# Redesigning a helical minibinder against a DUF1795 domain-containing protein

The target is a DUF1795 domain-containing protein from a Chloroflexota bacterium.

Target sequence: MEPRQVPGQTPLAVYRDSIHGLALLYPDWWQAFDSPTGKLFSPGNLDTFISLEASSLGMRVAARDLPELEKGFLTGLRNMPDSELLSHEVFDGGIVLGLDARQRYDGKKRWVRLLYRGELQVRLIAQGATEPEFDFWLPSFNPAMTSFVFDAIVMPTESY

Starting binder sequence: DEEEEDEDEEEEEEERKQNRKILFIIFKIEYVLYEIRKALKKGDEEKVEEGIEEFYELLDELEDVAPDNQHWVGPYIDLIIEMVEELLEQ

Co-folded model of the target and the binder:
């Protein structure tokens, strides 16, 4: 298999998790690996990847929780060894809540997203093995990170 | 060098601004899907039709905001339409 070298024009595959109710698009030639809590996609260098981890918090998250979640998120990122927070952003999409950050970490560069719908937390990480590697793969990271969606069929079933 | 850092920060800010526009449209789509599901459970056919109309308006908005050479938008729209069709079959 000889993949094309033009990022952003690579054919895409769909990953769907019907248990948690989520989906995203990723380059179809990337390797996909299972983990106990999610999935990892890589073009071949295991320090360069997109990872997705889903878990239930056991309690519903609402927009009023965002300030505390943001505080914990930023504290966690700043406590990583040899790290530098580059930017962060908070999203209130109504049903879906999000926290985004870009950071340097141990010579690597990451785009980290925490997404919440009901009791479900999803952590998406796009990592480049080095900062130039991150920049090179960003056209492939962006579709995957941005195409992520919670599946409407597996919506929170709890009465509100 | 400080000037170069300021320009790099502005370029990254513009990139995040573009991504934010797209992400908010996607969040709105997820909200509309939730409202369609809720209307379906209540048997409220009028709200289902209104939700479907809003859904397609948001898909048009997504295509307007995303750069013309973004090849993932078509496959994403196919995926989201499939999700709506599955929802309506419930």
């Amino acid at each position: 298999m000889e993949p094309r070298q033009v990022p952003g024009q690579t054919p895409l595959a769909v990953y769907r998790d019907s248990i948690h109710g989520l989906a995203l698009l990723y380059p179809d030639w990337w390797q996909a690996f299972d983990s106990p809590t999610g999935k990892l996609f890589s073009p071949g260098n295991l320090d360069t990847f997109i990872s997705l981890e889903a878990s239930s918090l056991g309690m519903r998250v609402a927009a009023r929780d965002l300030p505390e979640l943001e505080k914990g998120f930023l504290t966690g990122l700043r406590n990583m060894p040899d790290s530098e927070l580059l930017s962060h952003e908070v999203f209130d999409g109504g049903i879906v809540l999000g926290l985004d950050a870009r950071q340097r970490y141990d010579g690597k560069k990451r785009w980290v997203r925490l997404l919440y719908r009901g009791e479900l937390q999803v952590r998406l990480i796009a990592q480049g093995a080095t900062e130039p590697e991150f920049d090179f793969w960003l056209p492939s990271f962006n579709p995957a990170m941005t195409s992520f969606v919670f599946d409407a069929i597996v919506m929170p079933t709890e009465s509100y | 060098d400080e000037e170069e850092e300021d320009e790099d920060e502005e370029e990254e800010e513009e990139e995040r601004k573009q991504n934010r526009k797209i992400l908010f449209i996607i969040f709105k789509i997820e909200y509309v899907l939730y409202e369609i599901r809720k209307a379906l459970k209540k048997g409220d056919e009028e709200k289902v039709e209104e939700g479907i109309e809003e859904f397609y308006e948001l898909l048009d908005e997504l295509e307007d905001v995303a750069p013309d050479n973004q090849h993932w938008v078509g496959p994403y729209i196919d995926l989201i339409i499939e999700m709506v069709e599955e929802l309506l079959e419930q």

Every structure and outcome below is computed, not measured: the effects are what a structure prediction model expects, and real binding may differ.

## 1. L23W, H71N and W72V

This variant puts Trp at 23 on the binder's first helix, and Asn at 71 and Val at 72 on its third. Together the mutations are predicted to impair binding, so the starting design stays the incumbent. Leu23 sits against the target's Arg113 and Thr146; Trp23 reaches Phe91, Asp100 and Arg113 but loses Thr146. His71 hydrogen-bonds to the backbone of target Gly8 and Thr10, and Asn71 keeps only the Gly8 bond. Trp72 covers Pro143, Thr146 and Ser147, while Val72 keeps just Pro143, probably because it is so much smaller.

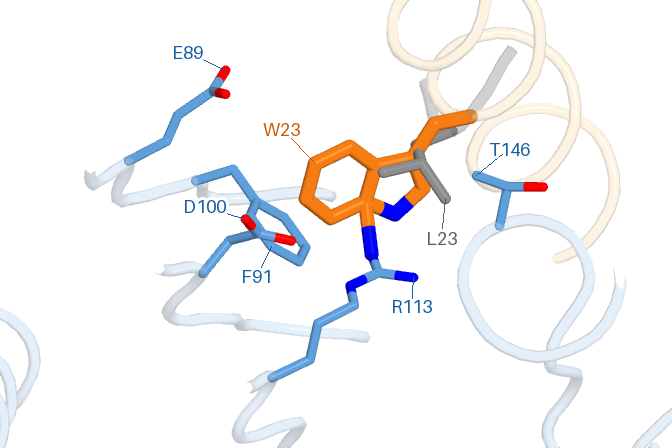
Close-up of L23W, with the old side chain in gray, the new one in orange and target residues Phe91, Asp100, Arg113 and Thr146 among those in blue. Only one of the repeated predictions is pictured each time, with dashes for its possible hydrogen bonds; a bond that most other predictions lack is treated as absent in the text.

## 2. F24W and R37E

Both mutations are on the first helix. The pair is predicted to be harmless, neither gain nor loss, and the incumbent is kept. Phe24 rests on the target's Phe91, and Trp24 keeps that contact while adding Asp92, as one aromatic ring system can plausibly stand in for another. Arg37 touches Met155; Glu37 makes only loose contacts around Arg117, Ala152, Pro156 and Thr157. Binder residues Leu33 and Tyr34 also lose contacts, with Ala152 and Met155 respectively, so the tie may hide small effects that cancel.

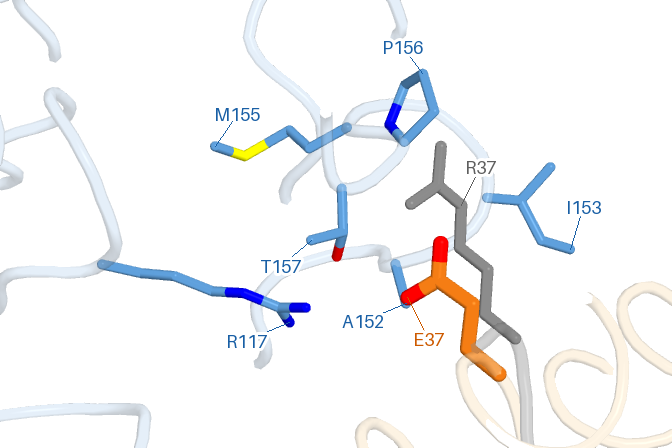
Close-up of R37E, showing target residues Arg117, Ala152, Met155 and Thr157 among those nearby.

## 3. L33M and H71W

Here Met replaces Leu33 on the first helix and Trp replaces His71 on the third. The variant is a better predicted binder and becomes the new incumbent, carrying both mutations forward. Trp71 gives up His71's hydrogen bonds to the backbone of Gly8 and Thr10, but lies over Gly8, Gln9, Thr10 and Leu12 of the target. Its larger aromatic surface likely suits this stretch. Met33 has only light contact with Val149, Phe150 and Ala152, where Leu33 sat on Ala152. The two changes were not separated, so neither can claim the gain.

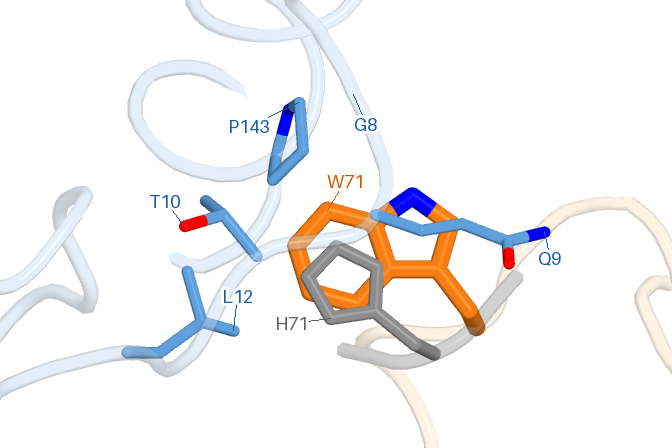
Close-up of H71W, with target residues Gly8, Gln9, Thr10, Leu12 and Pro143.

## 4. M33F and W72N

This variant places Phe at 33 and Asn at 72. Computed binding goes down sharply, and the incumbent stays. Trp72 had covered Pro143, Thr146 and Ser147; Asn72 contacts only Gln9. A small polar side chain probably cannot replace that broad aromatic surface. Phe33 retains just a light touch on Phe150. The whole binder also moves in the model, and Arg37 loses its hydrogen bond to the backbone of Ala152, so the damage cannot be assigned to one mutation.

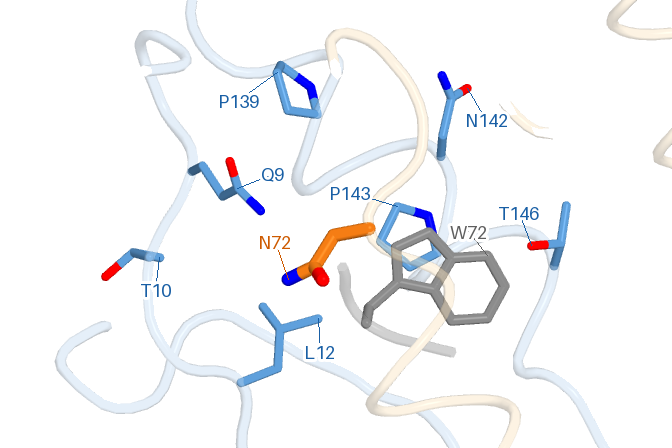
Close-up of W72N, with target residues Gln9, Asn142, Pro143 and Thr146 among those drawn.

## 5. L23F, E30I and E82L

Three positions change: 23 and 30 on the first helix, 82 on the third. The combination is predicted to be strongly harmful and is dropped. Phe23 keeps all of Leu23's contacts with Phe91, Arg113 and Thr146, so the contacts show no fault there. Glu30, however, hydrogen-bonds to the backbone of the target's Phe150, and Ile30 is left with loose contacts nearby. Glu82 forms a salt bridge with Arg16 that Leu82 cannot. The loss of two charged side chains' polar interactions is a reasonable suspect, though the trial does not isolate it.

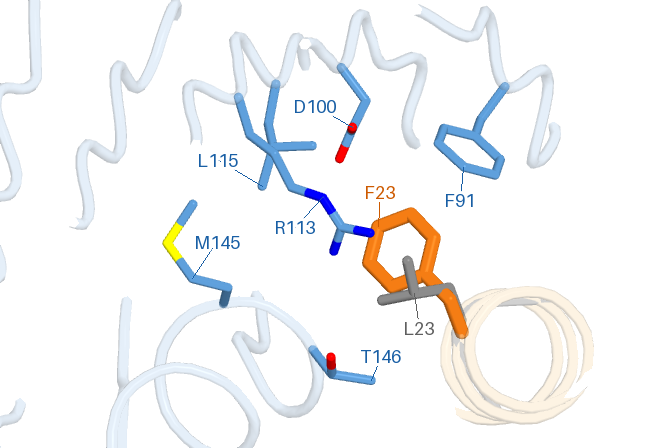
Close-up of L23F, with target residues Phe91, Arg113, Leu115 and Thr146 among those drawn.

## 6. L23V, R37K and P75A

Val at 23, Lys at 37 and Ala at 75 are tested together. Predicted binding is essentially unchanged, and the incumbent is kept. Val23 touches Arg113 and Thr146 only lightly and loses Phe91. Lys37 still hydrogen-bonds to the target's backbone, at Ala152, Ile153 and Met155, which fits its having the same positive charge as Arg. Pro75 rests on Leu12, while Ala75 merely grazes Leu25. Trimming these side chains appears tolerable overall.

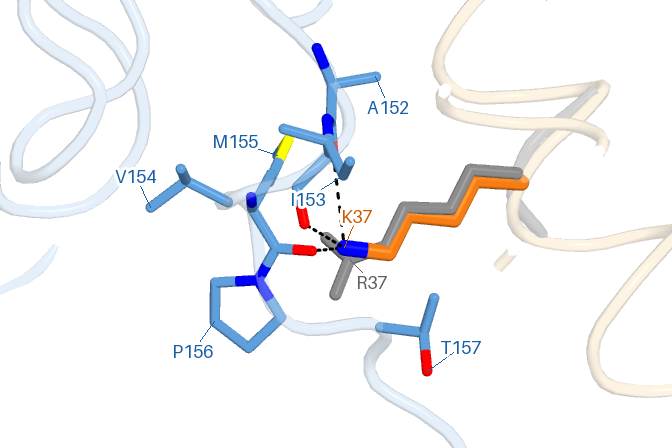
Close-up of R37K, with target residues Ala152, Ile153, Met155 and Thr157 among those drawn.

## 7. R37K and M83L

Lys at 37 returns, now with Leu at 83 on the third helix. This is a poorer predicted binder than the incumbent, which remains in place. Lys37 again hydrogen-bonds to the backbone of Ala152, Ile153 and Met155, and adds contact with Thr157. Met83 lies against Arg16, Val149 and Asp151 of the target; Leu83 stays near them but more loosely. The shorter reach of Leu may matter, since the Lys37 contacts look sound, but the pair was tested only together.

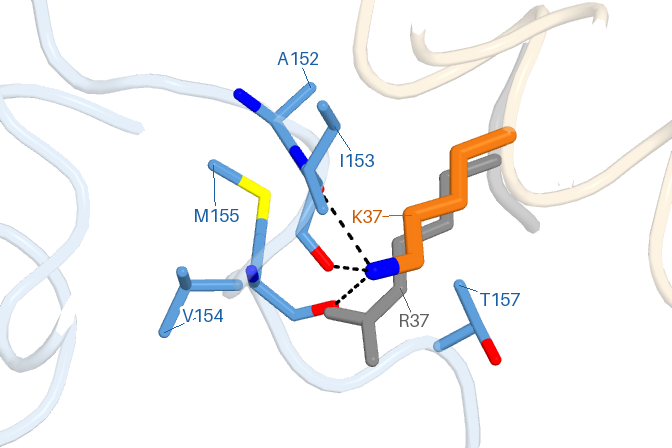
Close-up of R37K alongside M83L, with target residues Ala152, Ile153, Met155 and Thr157 among those drawn.

## 8. L23V and Y31K

Val at 23 also returns, this time with Lys in place of Tyr31. The variant is predicted to improve binding, and both mutations join the incumbent. The contacts do not explain why. Val23 gives up Phe91 and only lightly meets Arg113 and Thr146, while Lys31 has a weaker hold on the target's Ile95 than Tyr31 did. Even a hydrogen bond from binder Gln70 to Asn142 disappears. The safe reading is that neither position needs a bulkier side chain.

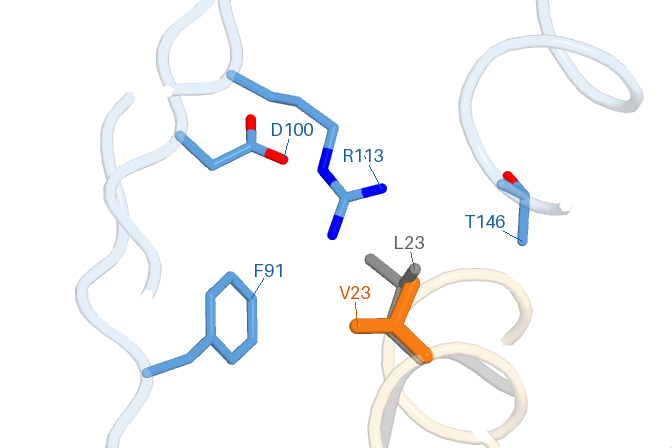
Close-up of L23V, with target residues Phe91, Asp100, Arg113 and Thr146.

## 9. W72M and E86Y

Both mutations are on the third helix: Met at 72 and Tyr at 86. Computed binding goes down by a large margin, and the incumbent is retained. Met72 meets Asn142 and Pro143 but loses Trp72's contacts with Thr146 and Ser147. Glu86 has a salt bridge with the target's Arg16, although it also sits close to the like-charged Asp151; Tyr86 contacts Pro156 instead. Losing the charge pair may contribute, but the binder's placement shifts too, which blurs the cause.

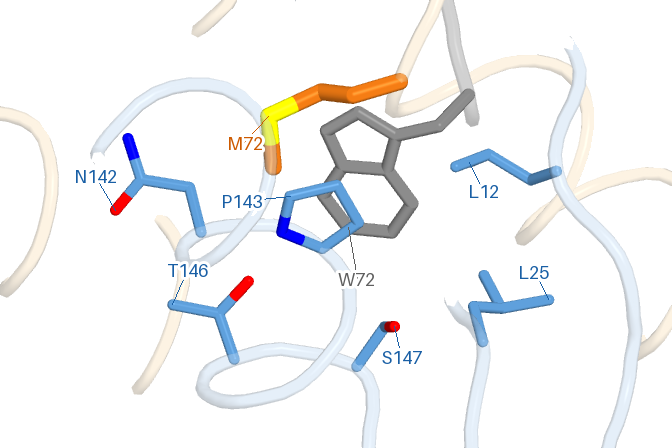
Close-up of W72M, with target residues Asn142, Pro143, Thr146 and Ser147 among those drawn.

## 10. I26V and I80W

One side chain shrinks on the first helix and another grows on the third. The result is predicted to be very harmful, leaving the incumbent unchanged. Ile26 contacts the target's Val149, whereas Val26 contacts Ser147. Trp80 keeps Ile80's contact with Val149 and adds Ser147, yet binder Trp72 loses Thr146. The bulk of Trp80 may disturb its surroundings, but the contacts alone do not account for so large a drop.

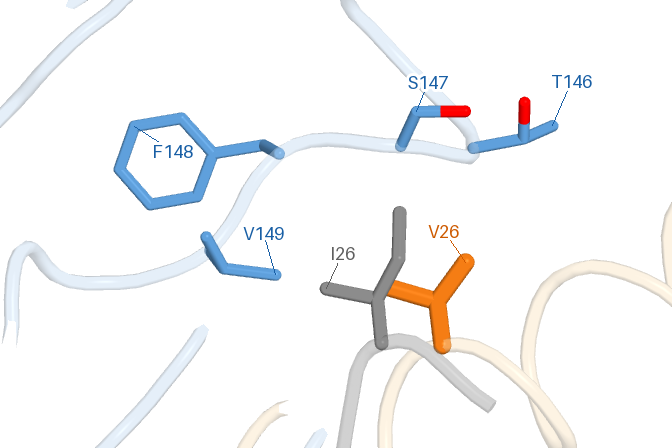
Close-up of I26V, with target residues Thr146, Ser147, Phe148 and Val149.

## 11. E15Q, W71L and M83N

The mutations are Gln at 15, Leu at 71 and Asn at 83. This is a much poorer predicted binder, and none of them is kept. Gln15 loses the salt bridge with the target's Arg102 but still contacts Leu138. Leu71 keeps only Gln9 of the four residues Trp71 covers. Asn83 has just loose contacts where Met83 met Arg16, Val149 and Asp151. Less hydrophobic surface at 71 and 83 is a plausible common thread, with the individual shares unknown.

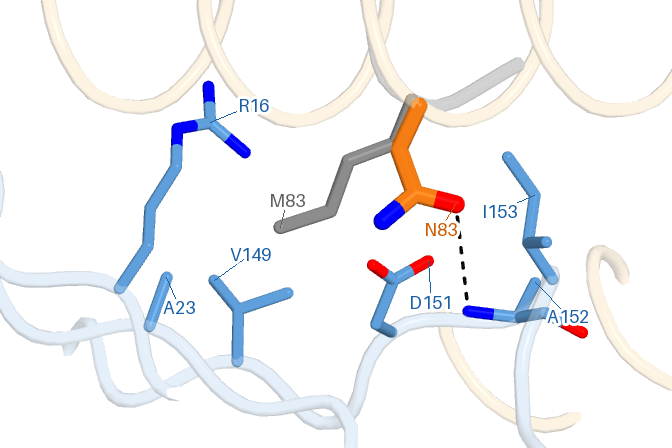
Close-up of M83N, with target residues Arg16, Val149, Asp151 and Ile153 among those drawn.

## 12. R37K and L79A

Lys at 37 is now paired with Ala at 79. The variant is predicted to be severely harmful: the model no longer places the binder reliably, so its new contacts cannot be read. The incumbent stands. Before the change, Arg37 contacts Met155 and hydrogen-bonds to the backbone of Ala152, while Leu79 sits on Val14 of the target. Removing most of a hydrophobic side chain at 79 is the likelier problem, given that Lys37 was tolerated in an earlier combination.

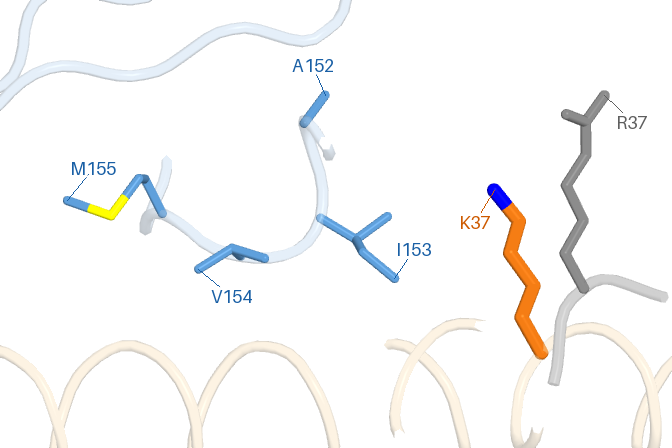
Close-up of R37K alongside L79A, with target residues Ala152, Ile153, Val154 and Met155.

## 13. E15K, W71F and E82G

This variant has Lys at 15, Phe at 71 and Gly at 82. It is predicted to be harmless, level with the incumbent, which is kept. Lys15 loses the salt bridge with Arg102, and Gly82 the one with Arg16; neither new residue holds a steady contact with the target. Phe71 still covers Gln9 and Leu12 and adds Pro143, suggesting that an aromatic ring serves here even when smaller than Trp. Those two salt bridges seem dispensable, at least in this combination.

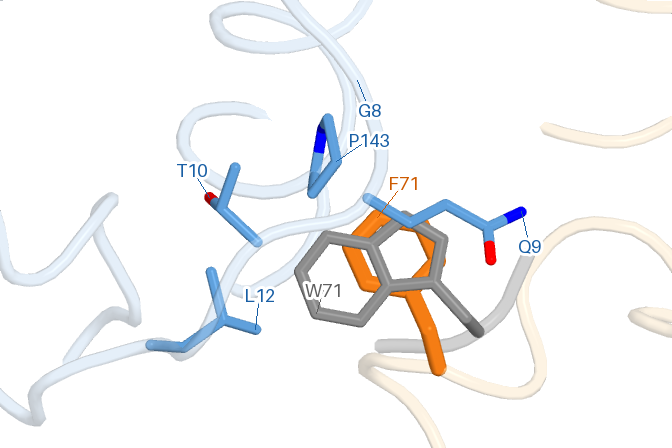
Close-up of W71F, with target residues Gly8, Gln9, Thr10, Leu12 and Pro143.

## 14. F27M, K41E and W72Y

Met replaces Phe27, Glu replaces Lys41 and Tyr replaces Trp72. The combination is predicted to be helpful, and all three mutations enter the incumbent. Met27 keeps contact with the target's Phe91, Gly93 and Val96, losing only Leu115. Tyr72 holds on to Pro143 but not Thr146 or Ser147. Residue 41 makes no steady contact before or after. Elsewhere, binder Asn19 gains Trp111 and Thr146, and Val23 regains Phe91, which may offset the losses; no single mutation can be credited.

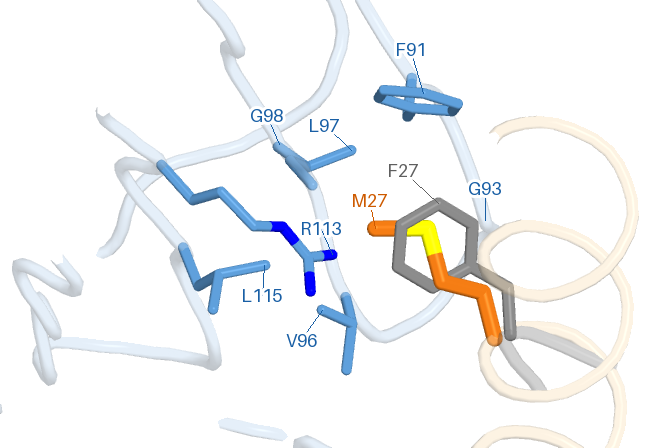
Close-up of F27M, with target residues Phe91, Gly93, Val96 and Leu115 among those drawn.

## 15. R20K and R37K

Two arginines on the first helix become lysines. Predicted binding stays about where it was, and the incumbent is not replaced. Lys20 preserves both the salt bridge with the target's Glu89 and the contact with Phe91. Lys37 still hydrogen-bonds to the backbone of Ala152 and Ile153, and adds Met155. Retaining the positive charge is probably what makes both swaps tolerable.

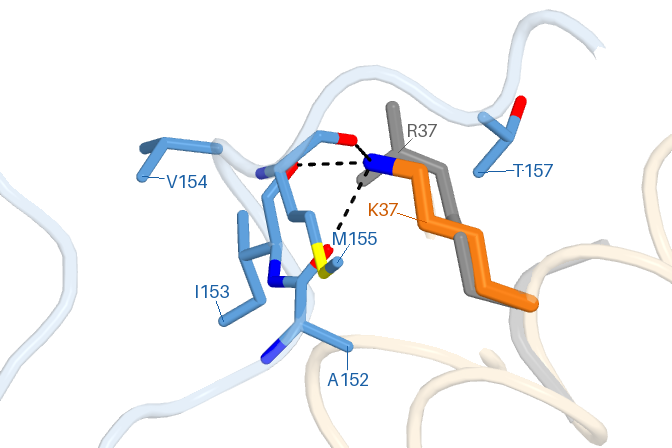
Close-up of R37K alongside R20K, with target residues Ala152, Ile153, Met155 and Thr157 among those drawn.

## 16. E15D and E30F

Asp goes in at 15 and Phe at 30. The pair is predicted to be severely harmful, with no dependable placement of the binder, and the incumbent remains. Glu15 forms a salt bridge with Arg102 and a hydrogen bond with Asn142 of the target; Asp has the same charge but is shorter. Glu30 hydrogen-bonds to the backbone of Phe150, which Phe30's nonpolar side chain cannot do. Either loss could contribute.

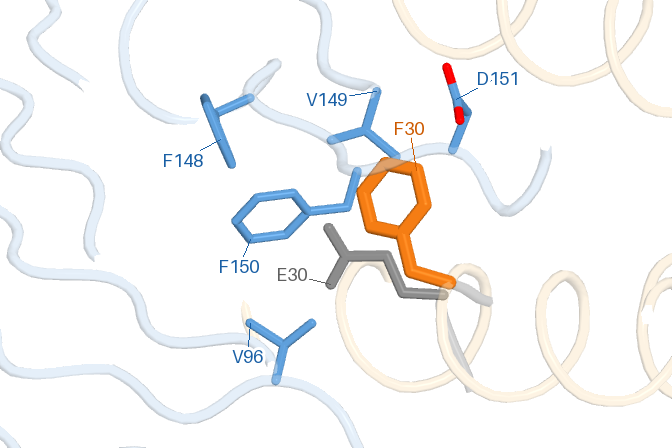
Close-up of E30F, laid onto the earlier design's pose, with target residues Val96, Val149, Phe150 and Asp151 among those drawn.

## The final design

The best design overall is the one from variant 14, carrying L23V, F27M, Y31K, L33M, K41E, H71W and W72Y. It is a far better predicted binder than the starting design.

Final binder sequence: DEEEEDEDEEEEEEERKQNRKIVFIIMKIEKVMYEIRKALEKGDEEKVEEGIEEFYELLDELEDVAPDNQWYVGPYIDLIIEMVEELLEQ

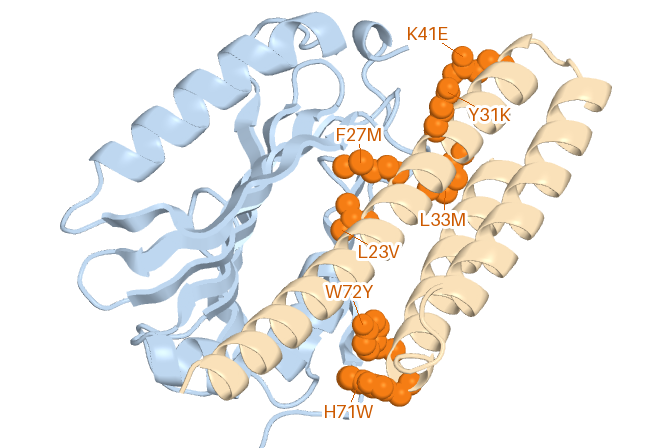
The whole final complex, with the target in pale blue, the binder in pale orange and the side chains that differ from the start as orange spheres.

## What this target wants from a binder

The predictions favor an aromatic side chain at binder position 71, over the target's Gly8 to Leu12 stretch: Trp came in with a gain and Phe held level, while variants with Asn or Leu fell. Position 72, beside Pro143, also favors an aromatic. Trp and Tyr both appear in leading designs, whereas every variant with Val, Asn or Met there did worse.

On the first helix, Glu30 looks worth keeping for its hydrogen bond to the Phe150 backbone, as both variants with a hydrophobic replacement fell heavily. Positions 20 and 37 accept Lys for Arg, keeping a positive charge near Glu89 and the Ala152 to Met155 backbone; Glu at 37 was also tolerated once, so charge there is not a strict rule. Position 23 favors modest size: Val was neutral or part of a gain, while variants with Trp or Phe lost. Met is acceptable at 27 and 33.

On the third helix, Met83 and Leu79 are best left as hydrophobic contacts, and Glu86 as Arg16's partner. The salt bridges from positions 15 and 82 are less clear-cut, since losing both was harmless in one combination. What to avoid, with the caution that most mutations were tested in company, is small or polar replacements at 71, 72 and 83, and a hydrophobic one at 30.